Mutating a minibinder against methyltransferase H

A charged glutamate lay amid the hydrophobic side chains of the target site on ribosomal RNA large subunit methyltransferase H from Candidatus Kaiserbacteria.

Target sequence: MQLHFMFGGGRFDADAAALGSDYEKRLARTEKVTIQLITSKEKDAVRRRDDESAKMLKAISDDDFVIVFDERGMRYTSEKFAQILSRAEANSMRVICIVGGAYGINDAVRSRANVLIAFGDMIFPHDLARIMVLEQAYRARSIASGSKYHHAG

Starting binder, 67 residues: EELSFEEIAEFMDKFFKKFFKKIQDFFSSNGGSEEDEEYLEKFGEIMKEYLSDFKEFYKNNPPDDDN

In silico complex, binder last:
């Protein structure tokens, strides 16, 4: 499966970078994984959000399956998320997982989303959300592998 | 090489604690409000729940069957 992560904002925090790199390596064992940091030189909150959102939209193809992680989304179980990813894989779709930067994403990105997911009923810091998305993707892959009724022994 | 379930849980716990402290320090620097304290309490609860769910998942779905 092709997994592409679009993270709004700059570089990972130092501690997050180590954990993010570890999950990227884990995912890359079975998936084609890329991480793209979407940055903006705009200093105004609204302009930065809109510039980052525009850059994300420009990088998305019509055939991409877009999952946006946003506080306005629905809560999904890890099992349901795994099902969403497996359906995209069965259709040979590139999956794009989007996490906004410090000021989020705009409505154009939300409208492009095939699925909008929230981690809970609160807004999370973007650096934390990045790690949670990577972990959930890895967990979803583990669930898909665990669906095999093949003996380990 | 994959990190063990325990190693991942330790990394996540350390990361959550560091991030919690960063938020707490930020709120303290800005005078701390009742809303800020409420946010921290909810943040802590959600992170504890996430970590508990993470540990339970990998206890019930050990990676050695996947590797």
């Amino acid at each position: 499966m092709q997994l592409h992560f679009m993270f709004g904002g700059g570089r990972f925090d130092a501690d997050a970078a180590a954990l993010g790199s570890d999950y990227e390596k884990r995912l890359a064992r079975t998936e084609k994984v890329t991480i793209q940091l979407i940055t903006s030189k705009e200093k105004d909150a609204v302009r930065r959000r809109d510039d980052e959102s525009a850059k994300m939209l420009k990088a998305i193809s019509d055939d991409d399956f877009v999952i946006v992680f946003d506080e306005r989304g629905m809560r999904y179980t890890s099992e349901k998320f795994a099902q969403i990813l497996s359906r995209a894989e069965a259709n040979s779709m590139r999956v794009i997982c989007i996490v906004g930067g410090a000021y989020g994403i705009n409505d154009a990105v939300r409208s492009r989303a095939n699925v909008l997911i929230a981690f809970g009923d609160m807004i999370f810091p973007h650096d934390l959300a990045r790690i949670m998305v990577l972990e959930q993707a890895y967990r979803a892959r583990s669930i898909a592998s665990g669906s095999k009724y093949h003996h380990a022994g | 090489e994959e990190l063990s379930f325990e190693e991942i849980a330790e990394f996540m716990d350390k990361f959550f604690k560091k991030f919690f402290k960063k938020i707490q320090d930020f709120f303290s620097s800005n005078g701390g409000s009742e809303e800020d304290e409420e946010y921290l309490e909810k943040f802590g609860e959600i992170m504890k729940e996430y970590l508990s769910d993470f540990k339970e998942f990998y206890k019930n779905n050990p990676p050695d069957d996947d590797n």

That glutamate, target Glu135, faced two binder helices. Each step mutated the incumbent, the best binder so far, and was compared with it. All structures and outcomes were computed rather than measured.

Step 1. The takeaway for F15S/F43L/F57W was that predicted binding deteriorated sharply. Binder Phe15 had covered target Ala16, Leu128 and Ile131, while the other two phenylalanines had met the target's Met122 loop and Arg139. The variant could not be placed reliably. Small, polar serine may have left a hydrophobic patch uncovered, but its effect was not isolated.

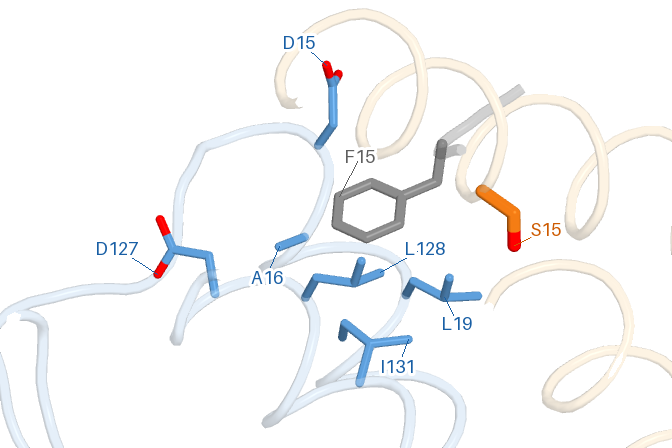
F15S overlaid on the earlier pose near target Ala16, Leu128 and Ile131, with the old side chain gray, the new orange and target residues blue. These views use one predicted model apiece and draw its polar contacts as dashes; a bond that most other predictions lack is treated as absent in the text.

Step 2. Applied to the starting binder, L3I/F11I/F57M was predicted to be detrimental. Binder Leu3 had rested against target Asp22, binder Phe11 against target Leu19, and binder Phe57 against target Arg139 and Ile143. No dependable pose emerged. All three replacements were hydrophobic, suggesting that shape also mattered.

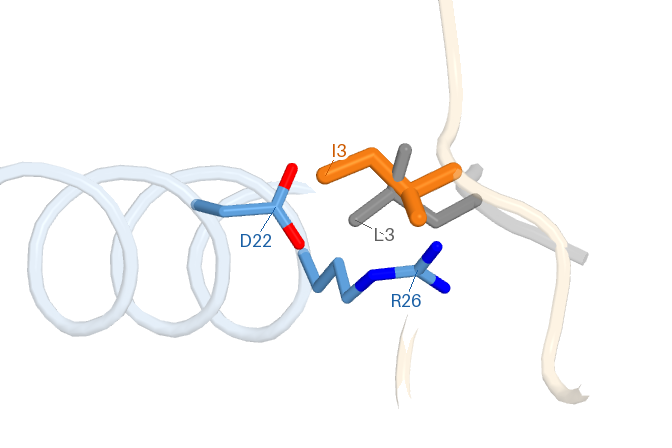
L3I overlaid on the earlier pose beside target Asp22 and Arg26.

Step 3. K14R/F19A/F43L rendered the binder far more potent in the prediction and became the incumbent. Binder Leu43 kept target Met122 and Pro125 and traded target Leu128 for Phe124. Binder Ala19 gave up the old ring's contacts, and position 14 had no stable partner before or after. Elsewhere, binder Met12 gained target Leu19 and Ile131. Removing two bulky rings may have let the helices settle better, though no mutation could be credited alone.

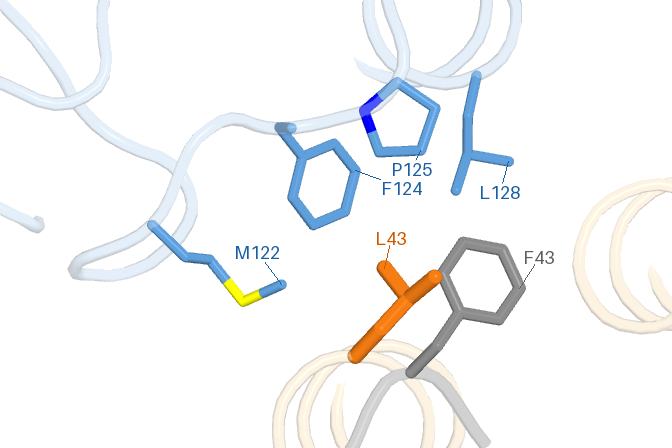
F43L with target Met122, Phe124, Pro125 and Leu128.

Step 4. Judged against the incumbent, L3T conferred greatly diminished predicted binding. Binder Leu3 had leaned on target Asp22 and made backbone hydrogen bonds to target Asp22 and Arg26. Threonine only grazed the aspartate. Its branching next to the backbone may have disfavored the loop shape those bonds needed.

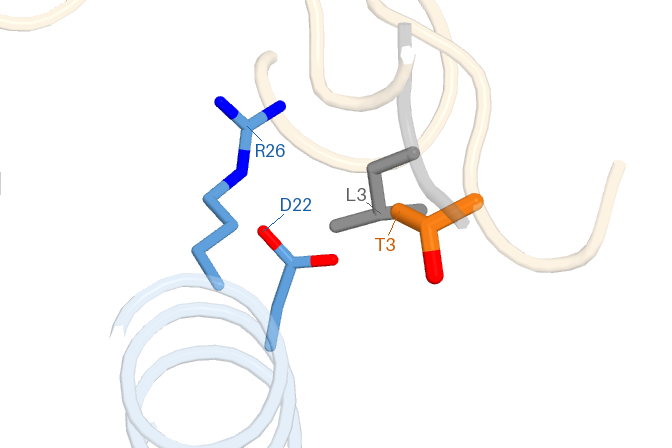
L3T beside target Asp22 and Arg26.

Step 5. F15M/Y58K/P62M: predicted binding deteriorated steeply versus the incumbent. Binder Phe15 had filled the patch around target Leu128, and binder Tyr58 had hydrogen-bonded to target Glu135 while lying against target Tyr138 and Arg139. Binder Pro62 had no lasting contact. Losing the rings plausibly cost packing, but the variant's pose was too uncertain to tell.

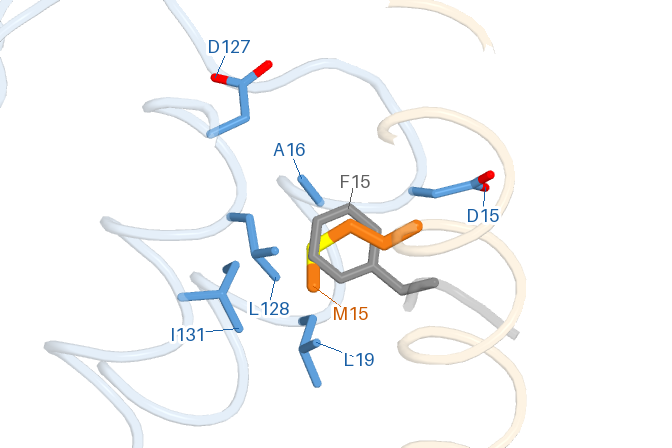
F15M among target Ala16, Leu19, Leu128 and Ile131.

Step 6. For F11L/Y50N/P62Y, the takeaway was much weaker predicted binding. Binder Phe11 had touched target Ala18 and Leu19, while binder Tyr50 had covered target Met132 and hydrogen-bonded to target Glu135. Asparagine was perhaps too short for that double role, though three mutations and an unresolved pose left the cause open.

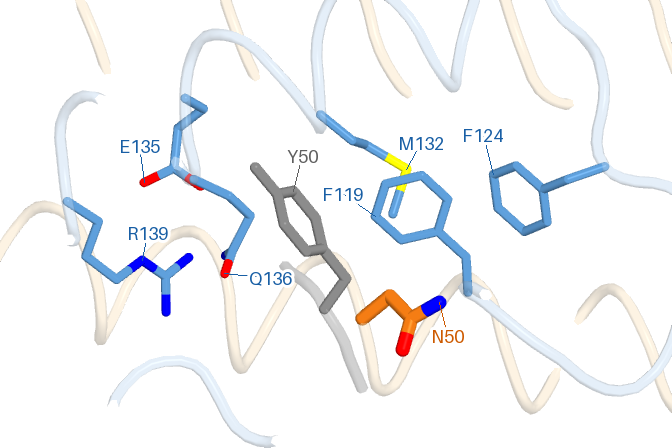
Y50N overlaid on the earlier pose near target Met132, Glu135 and Arg139.

Step 7. Applied to the incumbent, E2Y was predicted to be beneficial and was carried forward. Binder Glu2 had offered only a salt bridge to target Arg29. Tyrosine hydrogen-bonded to that arginine and lay along target Lys25, Arg26 and Arg29. The long hydrocarbon stems of these basic residues probably gave the ring a good packing surface.

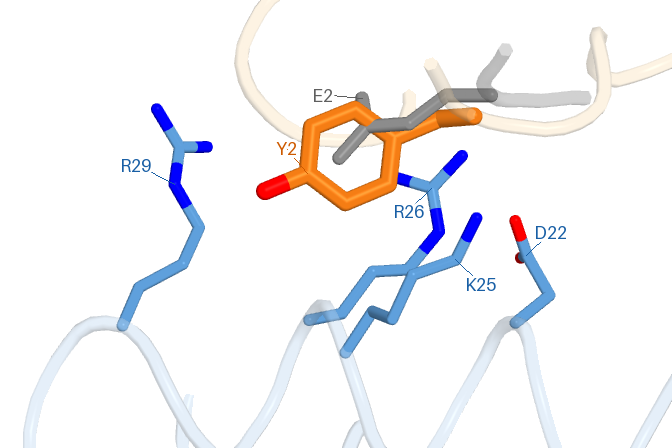
E2Y with target Lys25, Arg26 and Arg29.

Step 8. S33T left the binder's predicted potency about the same, and the incumbent stayed. Neither serine nor threonine at this binder loop position engaged the target consistently, which likely explained the indifference.

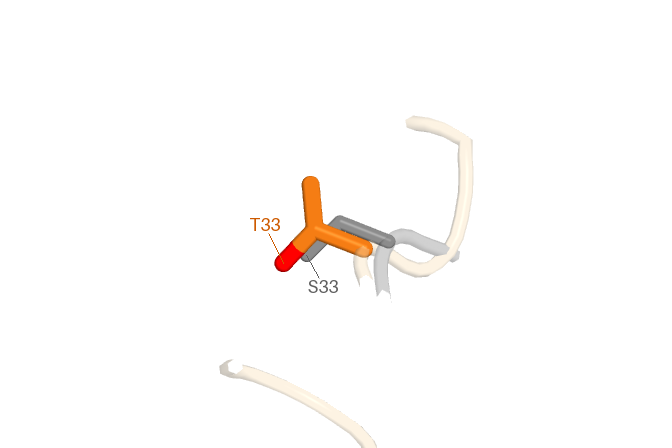
S33T, with no target residue near enough to draw.

Step 9. Against the incumbent, F11Y/F15L/F57Y conferred improved predicted binding and was adopted. Binder Tyr11 kept target Asp15, Ala18 and Leu19. Binder Leu15 retained the hydrophobic target Ala16, Leu128 and Ile131 while shedding target Asp13 and Asp127. Binder Tyr57 preserved its packing and added a hydrogen bond to target Ser142. That bond or leucine's neater fit may have helped, but the mutations were not separated.

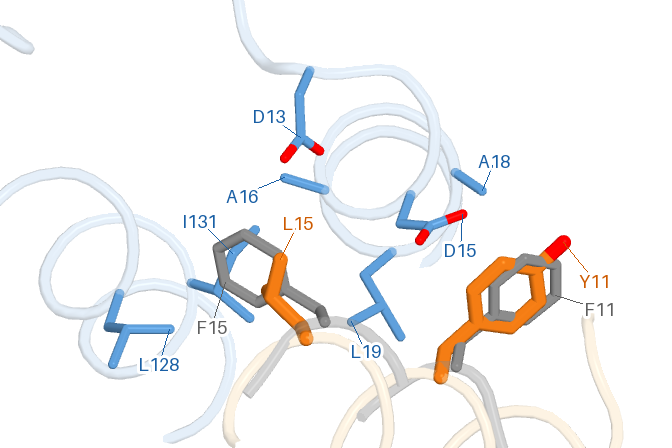
F15L and F11Y near target Asp15, Ala16, Leu19, Leu128 and Ile131.

Step 10. Y39F: modelled binding deteriorated versus the incumbent. The ring still met target Met122, but without its hydroxyl it lost the hydrogen bond to the backbone of target Ile123. That bond probably helped fasten the binder to this target loop.

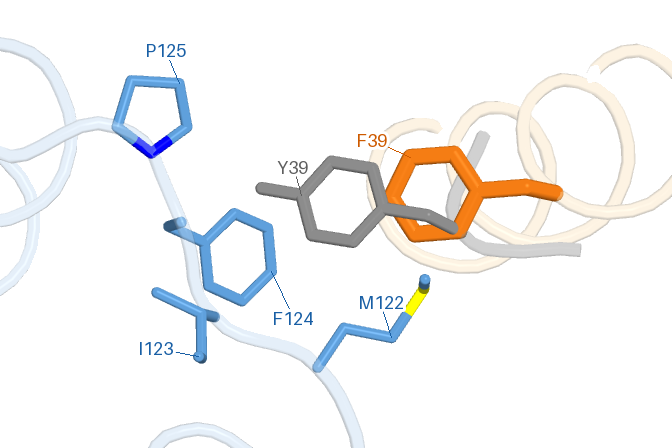
Y39F beside target Met122, Ile123, Phe124 and Pro125.

Step 11. The takeaway for F54L/N60A/D64E was a decline in predicted binding. Binder Leu54 still touched target Glu135, and binder position 60 remained unengaged. Binder Asp64 had made only a backbone hydrogen bond to target Tyr138, whereas the longer glutamate formed salt bridges with target Arg26 and Arg29. Although binder Ile8 lost target Leu19, the contacts did not readily explain the decline.

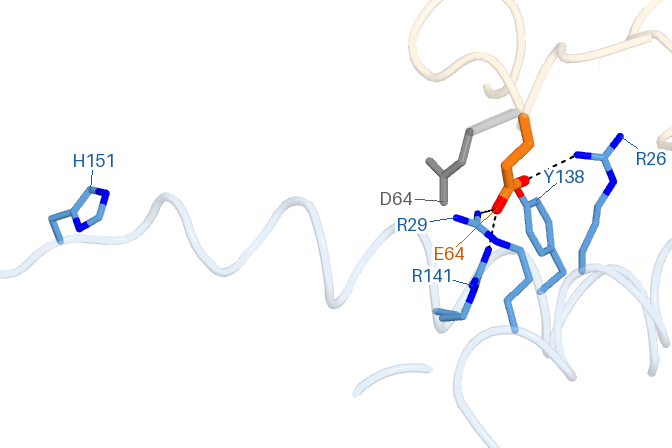
D64E with target Arg26, Arg29 and Tyr138.

Step 12. In this binder, E1M/L3M/Y58R was predicted to be strongly detrimental. Both methionines preserved the earlier contacts. Binder Arg58 kept target Tyr138 but lost target Glu135 and Arg139, and the hydrogen bonds from binder Tyr39 and Tyr57 disappeared. Positive charge near target Arg139 was a plausible cause, though not one tested alone.

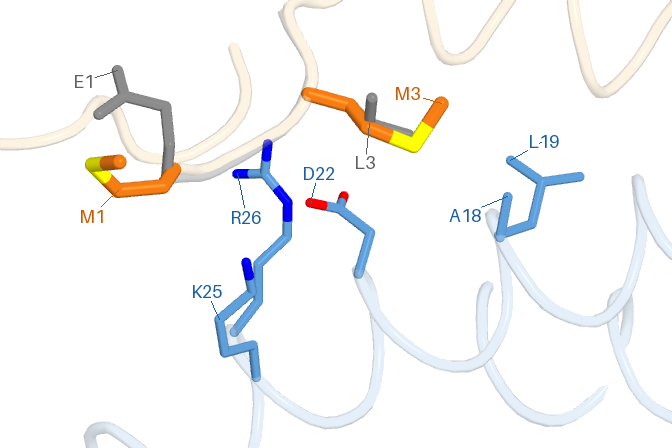
L3M and E1M near target Asp22, Lys25 and Arg26.

Step 13. F54L alone rendered the binder less potent in the model. Leucine, like phenylalanine, contacted target Glu135, but binder Met12 lost target Tyr23. The larger ring may have supported the surrounding packing, and its removal could also have contributed to the result of step 11.

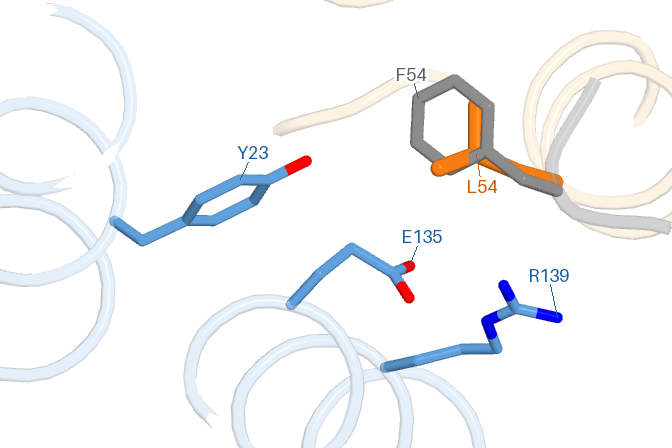
F54L with target Tyr23, Glu135 and Arg139.

Step 14. Judged against the incumbent, K18Y conferred diminished predicted binding. Binder Lys18 had formed a salt bridge with target Asp15, whereas tyrosine merely brushed target Asp13. This acidic edge appeared to prefer a positive charge to a neutral ring.

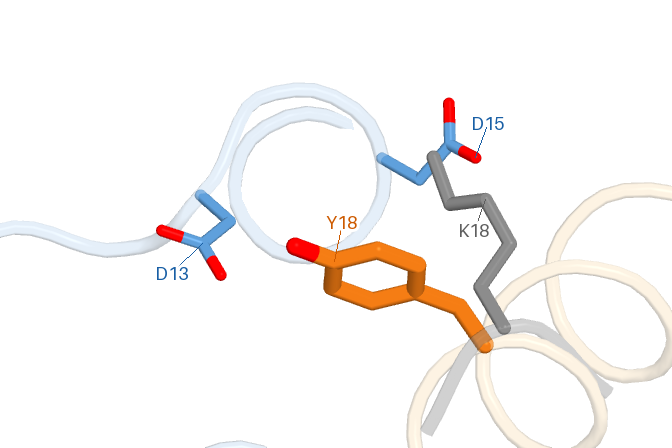
K18Y beside target Asp13 and Asp15.

Step 15. M12R: computed binding fell far below the incumbent's. Binder Met12 had nestled among target Leu19, Tyr23, Ile131 and Glu135, and the variant found no trustworthy placement. Despite the nearby glutamate, burying a bulky charge in this mostly hydrophobic pocket was probably too costly.

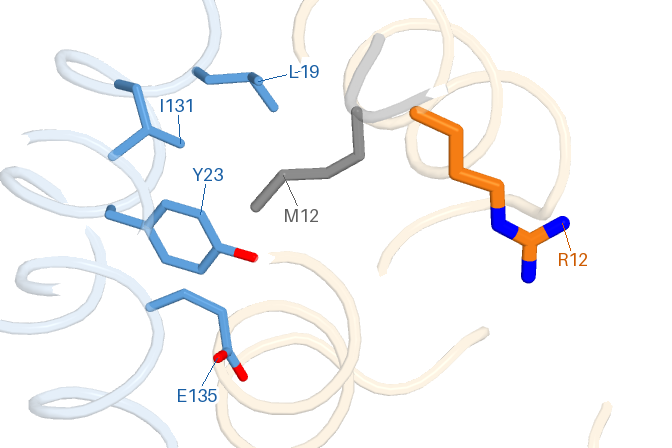
M12R overlaid on the earlier pose among target Leu19, Tyr23, Ile131 and Glu135.

Step 16. For Y2E, the takeaway was a large loss of predicted binding. Glutamate restored the salt bridge to target Arg29 but surrendered the ring's contact with target Lys25, Arg26 and Arg29. As in step 7, broad packing seemed worth more here than a charge pair.

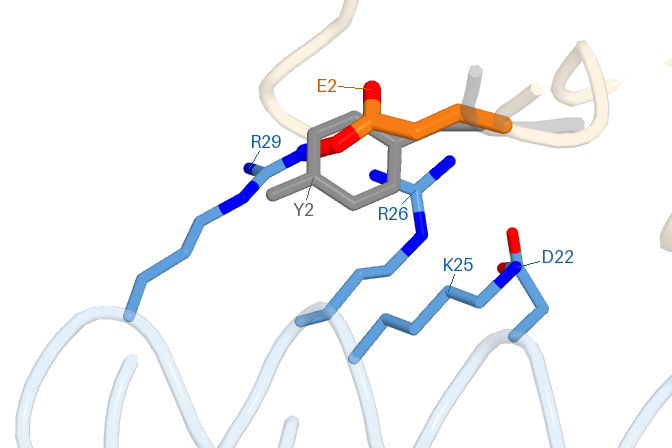
Y2E with target Lys25, Arg26 and Arg29.

The best design was the incumbent from step 9, which carried E2Y/F11Y/K14R/F15L/F19A/F43L/F57Y and was predicted to bind far better than the start.

Final binder: EYLSFEEIAEYMDRLFKKAFKKIQDFFSSNGGSEEDEEYLEKLGEIMKEYLSDFKEYYKNNPPDDDN

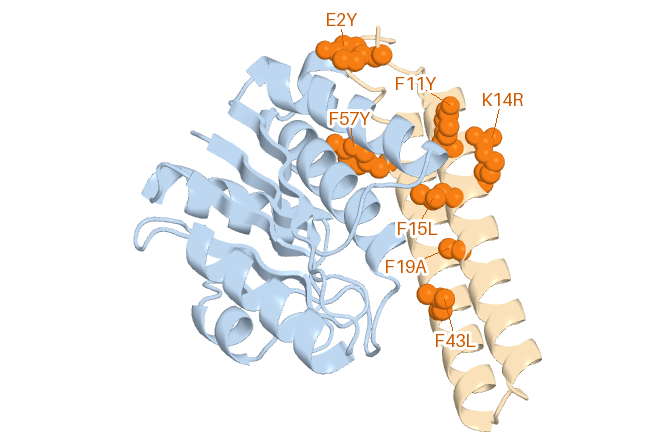
The whole final complex, with the target pale blue, the binder pale orange and side chains differing from the start as orange spheres.

The predictions favored a hydrophobic center bordered by tyrosines and well-placed charge. Single mutations gave the clearest preferences in the binder: Tyr2 along the target's basic patch, Leu3 rather than threonine beside target Asp22, nonpolar Met12 in the pocket by target Ile131, positive Lys18 opposite target Asp15, the Tyr39 hydroxyl at the backbone of target Ile123, and aromatic Phe54 against target Glu135.

Combined mutations supported, less directly, leucines at binder positions 15 and 43, a small residue at 19 and tyrosines at 11 and 57, with binder Tyr50 and Tyr58 kept to hydrogen-bond to target Glu135. The predictions disfavored burying charge in the hydrophobic pocket or replacing hydrogen-bonding tyrosines, and extra salt bridges from the binder's tail were no guarantee of a gain.